# Shaping a nanobody interface with the GIT1 Arf-GAP domain

The target was the Arf-GAP domain of human GIT1: MSRKGPRAEVCADCSAPDPGWASISRGVLVCDECCSVHRSLGRHISIVKHLRHSAWPPTLLQMVHTLASNGANSIWEHSLLDPAQVQSGRRKANPQDKVHPIKSEFIRAKYQMLAFVHKLPCRD

The starting binder was a nanobody: EVQLVESGGRLVRTGGSLRLSCAASGRIFSDGIMGWFRQAPGKEREVVAAIFWSSDFGWHADFVKGRFTISRDNAKNTVYLQMNSLKPEDTAVYYCAALNVLSEDDVEDYWGQGTQVTVSS

Both chains were numbered sequentially, without an antibody scheme. The site combined hydrophobic helical residues of the target (L60, M63, L67, I75, W76) with its loops around I24, I47 and P57 and a basic edge (R39, R43, K49). All structures and outcomes were computed, and none was tested by experiment. Each variant introduced swaps into the working design, the best binder up to that point.

## CDR2 and CDR3 across the site

The first variant was F52N/S55Y. Binder F52 had rested against target S25, R26, G27, L67, I75 and W76, while S55 grazed W76. Predicted binding was essentially unchanged. In a shifted pose, N52 only brushed target S25, but Y55 hydrogen-bonded to the backbone of target H44 and I45, perhaps offsetting the lost packing.

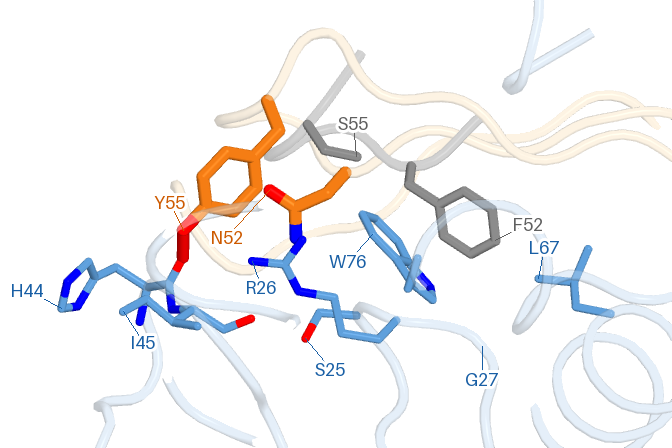
F52N/S55Y, with old side chains gray, new ones orange and target residues, including S25, H44 and I45, blue. Here and below, any dashes link polar atoms that lie close in one sampled model; the text counts only contacts that most of the models share.

S54W/L102Y replaced residues that had only skimmed target R26 and R43, respectively. The variant scored about level with the working design. W54 reached target I75 and W76 while binder F52 lost W76, suggesting that packing was merely redistributed.

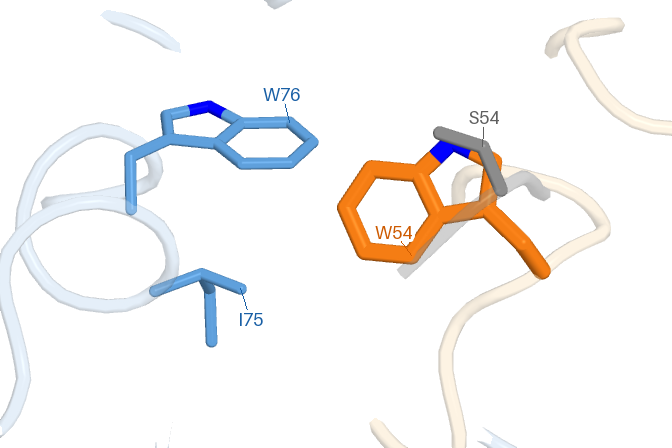
S54W beside target I75 and W76, with the old binder laid onto the new pose.

In V101I/D109R, the original valine had contacted target I47 and the aspartate P57. This pair underperformed in silico. I101 added target I24 and S25, and R109 kept P57, but binder I33 and A50 lost target M63 and L67. Similar losses were tolerated elsewhere, so the contacts left the decline unexplained.

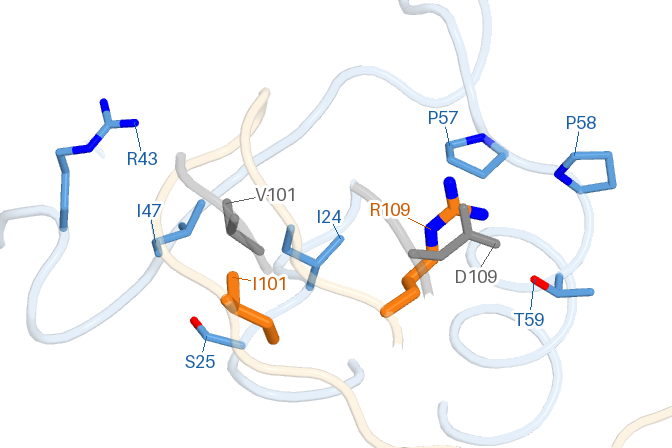
V101I/D109R with target I24, S25, I47 and P57.

E104P/V107A altered a glutamate that had formed a salt bridge with target R39 and a backbone hydrogen bond to K49, and a valine lying on target P57 and L60. Predicted binding held steady. P104 leaned on target K49 and A107 kept P57, so the salt bridge appeared dispensable.

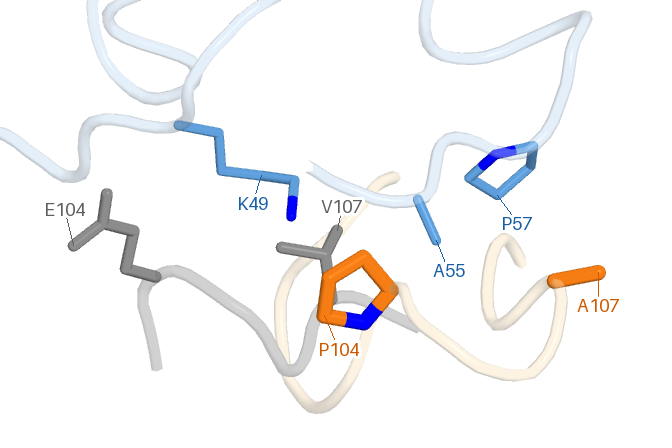
E104P/V107A near target K49, A55 and P57, with the old binder laid onto the new pose.

Before F57W/L102Q, binder F57 had covered target I75, W76 and V117, and L102 had grazed R43. The variant was slightly inferior by the score. The pose moved, W57 met target L114, V117 and R123, and Q102 found no stable partner. The larger ring may have fitted poorly against target I75 and W76.

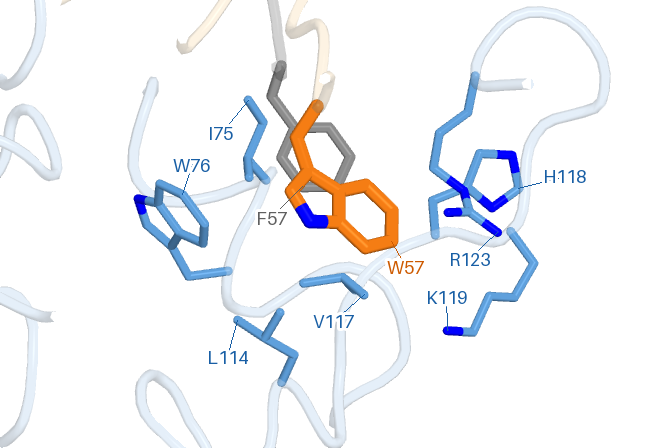
F57W among target I75, W76, L114, V117 and R123.

W59H/S103Y/V107W followed. Binder W59 had engaged target T66, L67, N70 and A72, S103 had brushed R43, and V107 had touched P57 and L60. In silico, little changed. H59 lay against target L67, A72 and I75, Y103 stayed marginal, and W107 spread over target A55, W56 and P57. Packing by one new tryptophan possibly balanced the removal of another.

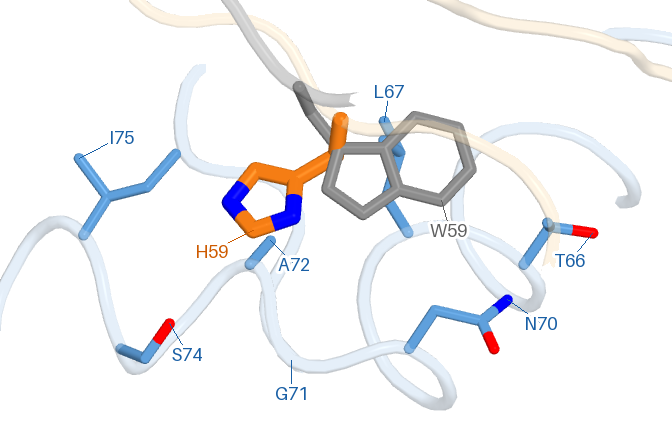
W59H beside target T66, L67, N70, A72 and I75.

## CDR1, CDR3 and the basic edge

D31Y/S54K/E104Y changed residues that had, respectively, touched target I47, grazed R26 and bonded to R39 and K49. Predicted binding was about the same. Y31 formed a backbone hydrogen bond to target S25 and met R43, H44 and I47, while K54 made no lasting contact. Y104 lay on target W21 and R39, so aromatic packing may have replaced the charge pair.

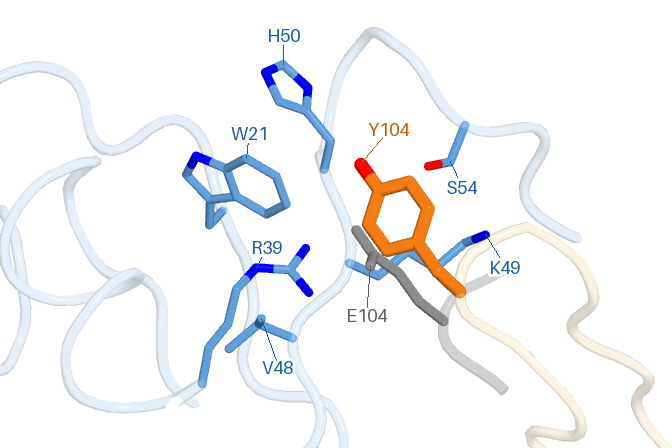
E104Y with target W21, R39 and K49.

F29S/F52L/E104S combined a swap at the unengaged F29 with removal of the broadly packed F52 ring and the glutamate paired with target R39. It performed on a par with the working design. The pose shifted, neither serine held a contact, and L52 retained target R26 and G27. Binder I33 gained target V64 and L67, a possible compensation.

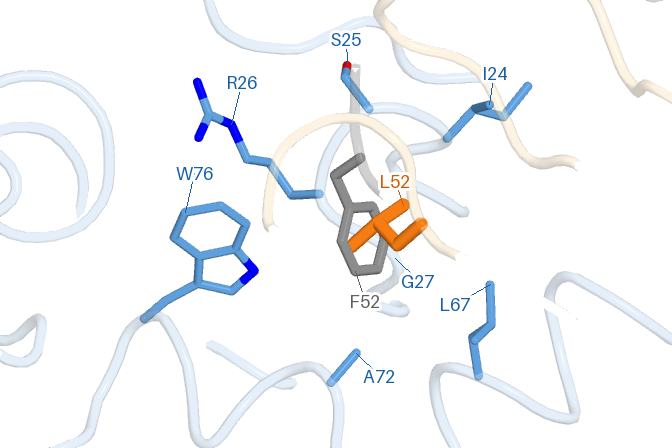
F52L near target R26, G27, L67 and W76.

In D31N/L102T/E104P, the outgoing residues had met target I47, R43 (faintly), and R39 and K49. Predicted binding was effectively unchanged. N31 and T102 made backbone-mediated hydrogen bonds with target R43, and P104 kept the bond to K49 while contacting I47 and V48. Why these additions brought no gain was unclear.

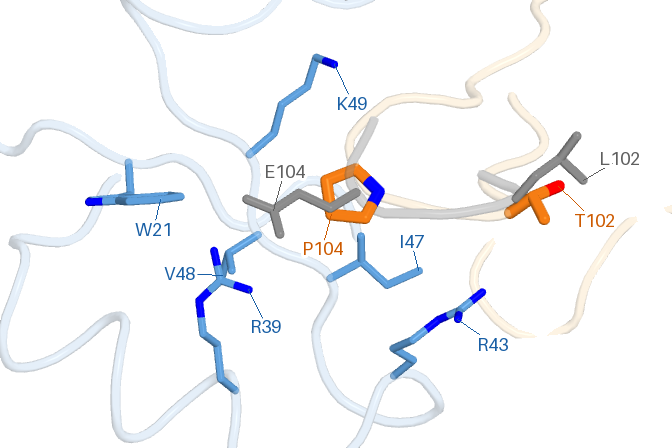
E104P and L102T with target R43, I47, V48 and K49.

G32Y/E104S replaced a glycine without stable target contacts and the glutamate bonded to target R39 and K49. Predicted binding was reduced. S104 kept the backbone bond, Y32 engaged nothing, and binder F37 lost target M63. Since E104S had been tolerated in another combination, losing the flexible glycine was the likelier cause.

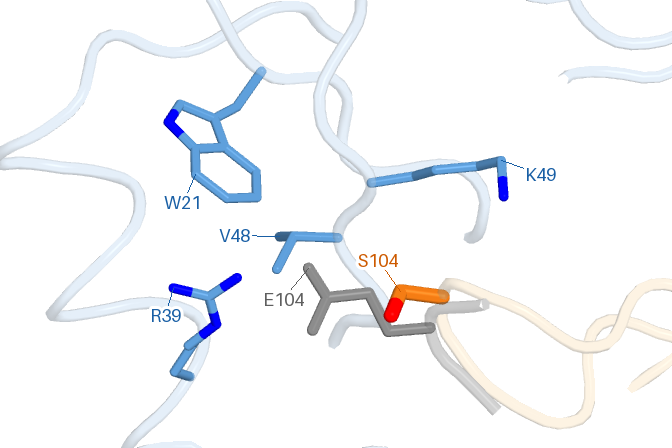
E104S beside target W21, R39, V48 and K49.

L102T/E104D exchanged the leucine skimming target R43 and shortened the acid paired with R39. The score hardly distinguished it from the working design. In an altered pose, T102 remained peripheral and D104 had no steady partner, again suggesting that the salt bridge contributed little.

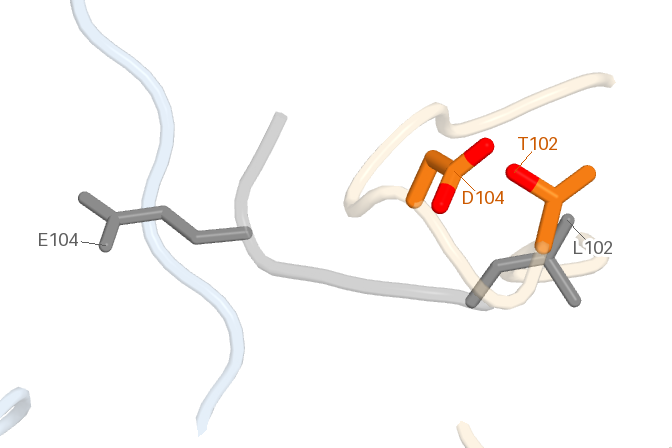
E104D and L102T, with the old binder laid onto the new pose and no target residue close enough to draw.

## The helical face and its flanking loops

In A50Y/F52L, both original residues had touched target L67, with F52 also spanning S25 to G27, I75 and W76. The variant was inferior by the score. No reliable pose emerged, so contacts could not be assigned. F52L had been tolerated earlier, which suggested that tyrosine was too bulky for position 50.

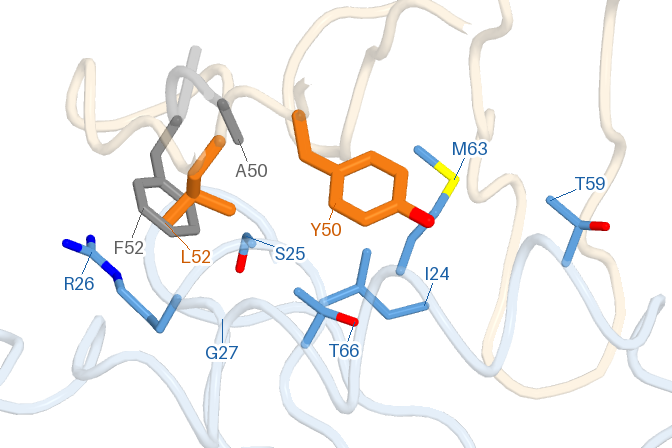
A50Y/F52L with target R26, G27, M63 and T66.

F52L/V107I, still made on the starting sequence, removed the same ring and enlarged the valine on target P57 and L60. It outperformed the start in silico and became the working design. L52 kept target R26 and G27, I107 reached K49, and binder I33 and F57 gained target L67. Other F52L variants had not improved, pointing to I107 or the combination.

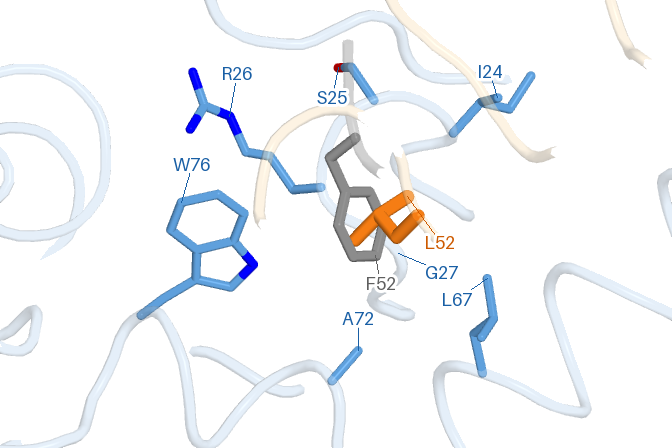
F52L among target S25, R26, G27 and L67.

S55K/W59H/V101T was built on this new background, where S55 had contacted target I75 and W76, W59 had met T66 and hydrogen-bonded to N70, and V101 had touched I47. Predicted binding improved, and all three swaps were carried forward. K55 kept both partners, H59 rested on target N70, and T101 met I24. Binder V47 gained a backbone hydrogen bond to target Q62, and A50 reached target T66. Closer seating along the helix may have helped, although no swap was isolated.

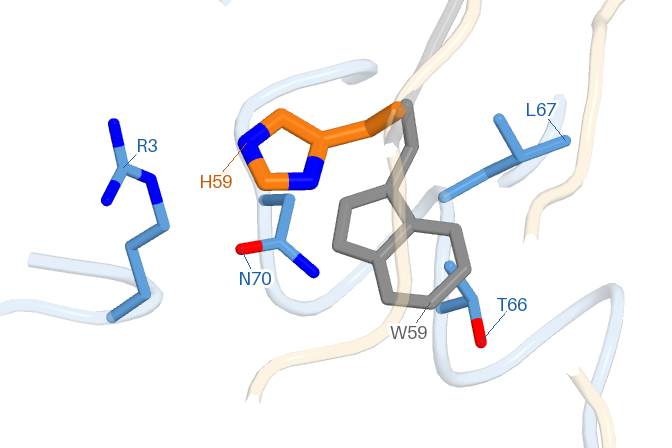
W59H near target T66, L67 and N70.

D31N/D109A removed two acids, one grazing target I24 and S25 and the other lying on P57. The variant was superior by the score and was retained. N31 hydrogen-bonded to the backbone of target H44, A109 met L60, and binder L99 gained target M63. An amide can donate a bond that aspartate cannot, and alanine probably suited the hydrophobic surface, but their contributions were not separated.

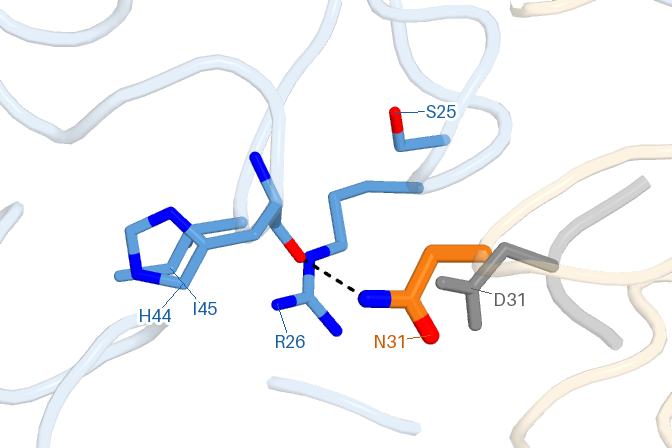
D31N beside target S25, R26, H44 and I45.

## The assembled interface

The best design carried D31N/F52L/S55K/W59H/V101T/V107I/D109A, had a confidently modelled interface and was far superior to the start by the score: EVQLVESGGRLVRTGGSLRLSCAASGRIFSNGIMGWFRQAPGKEREVVAAILWSKDFGHHADFVKGRFTISRDNAKNTVYLQMNSLKPEDTAVYYCAALNTLSEDDIEAYWGQGTQVTVSS

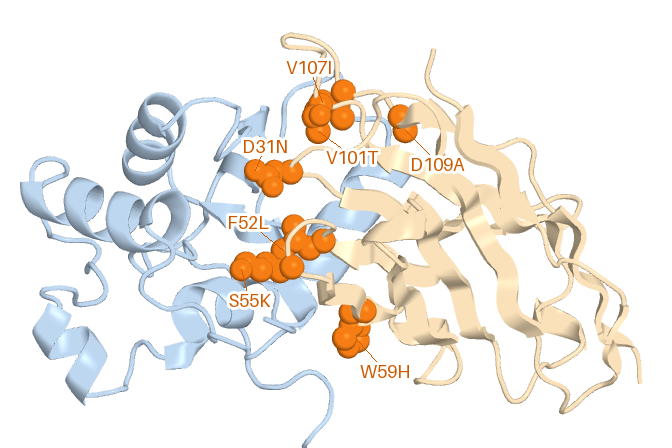
The final complex, with the target pale blue, the binder pale orange and changed side chains as orange spheres.

The predictions favored a hydrophobic center, with binder I33, F37, V47, A50, F57, L99 and W111 covering target L60, M63, L67 and I75. Around it they favored leucine at binder position 52 together with isoleucine at 107, lysine at 55 with histidine at 59 and threonine at 101, and a neutral hydrogen-bond donor at 31 with a small nonpolar residue at 109. These preferences emerged only in combination. CDR3 held target R43 and K49 largely through backbone hydrogen bonds, and its positions 102 and 104 tolerated varied side chains. The swaps to avoid, each likewise inferred from combined changes, were bulky residues at 32 and 50, arginine at 109 alongside isoleucine at 101 and, more weakly, tryptophan at 57.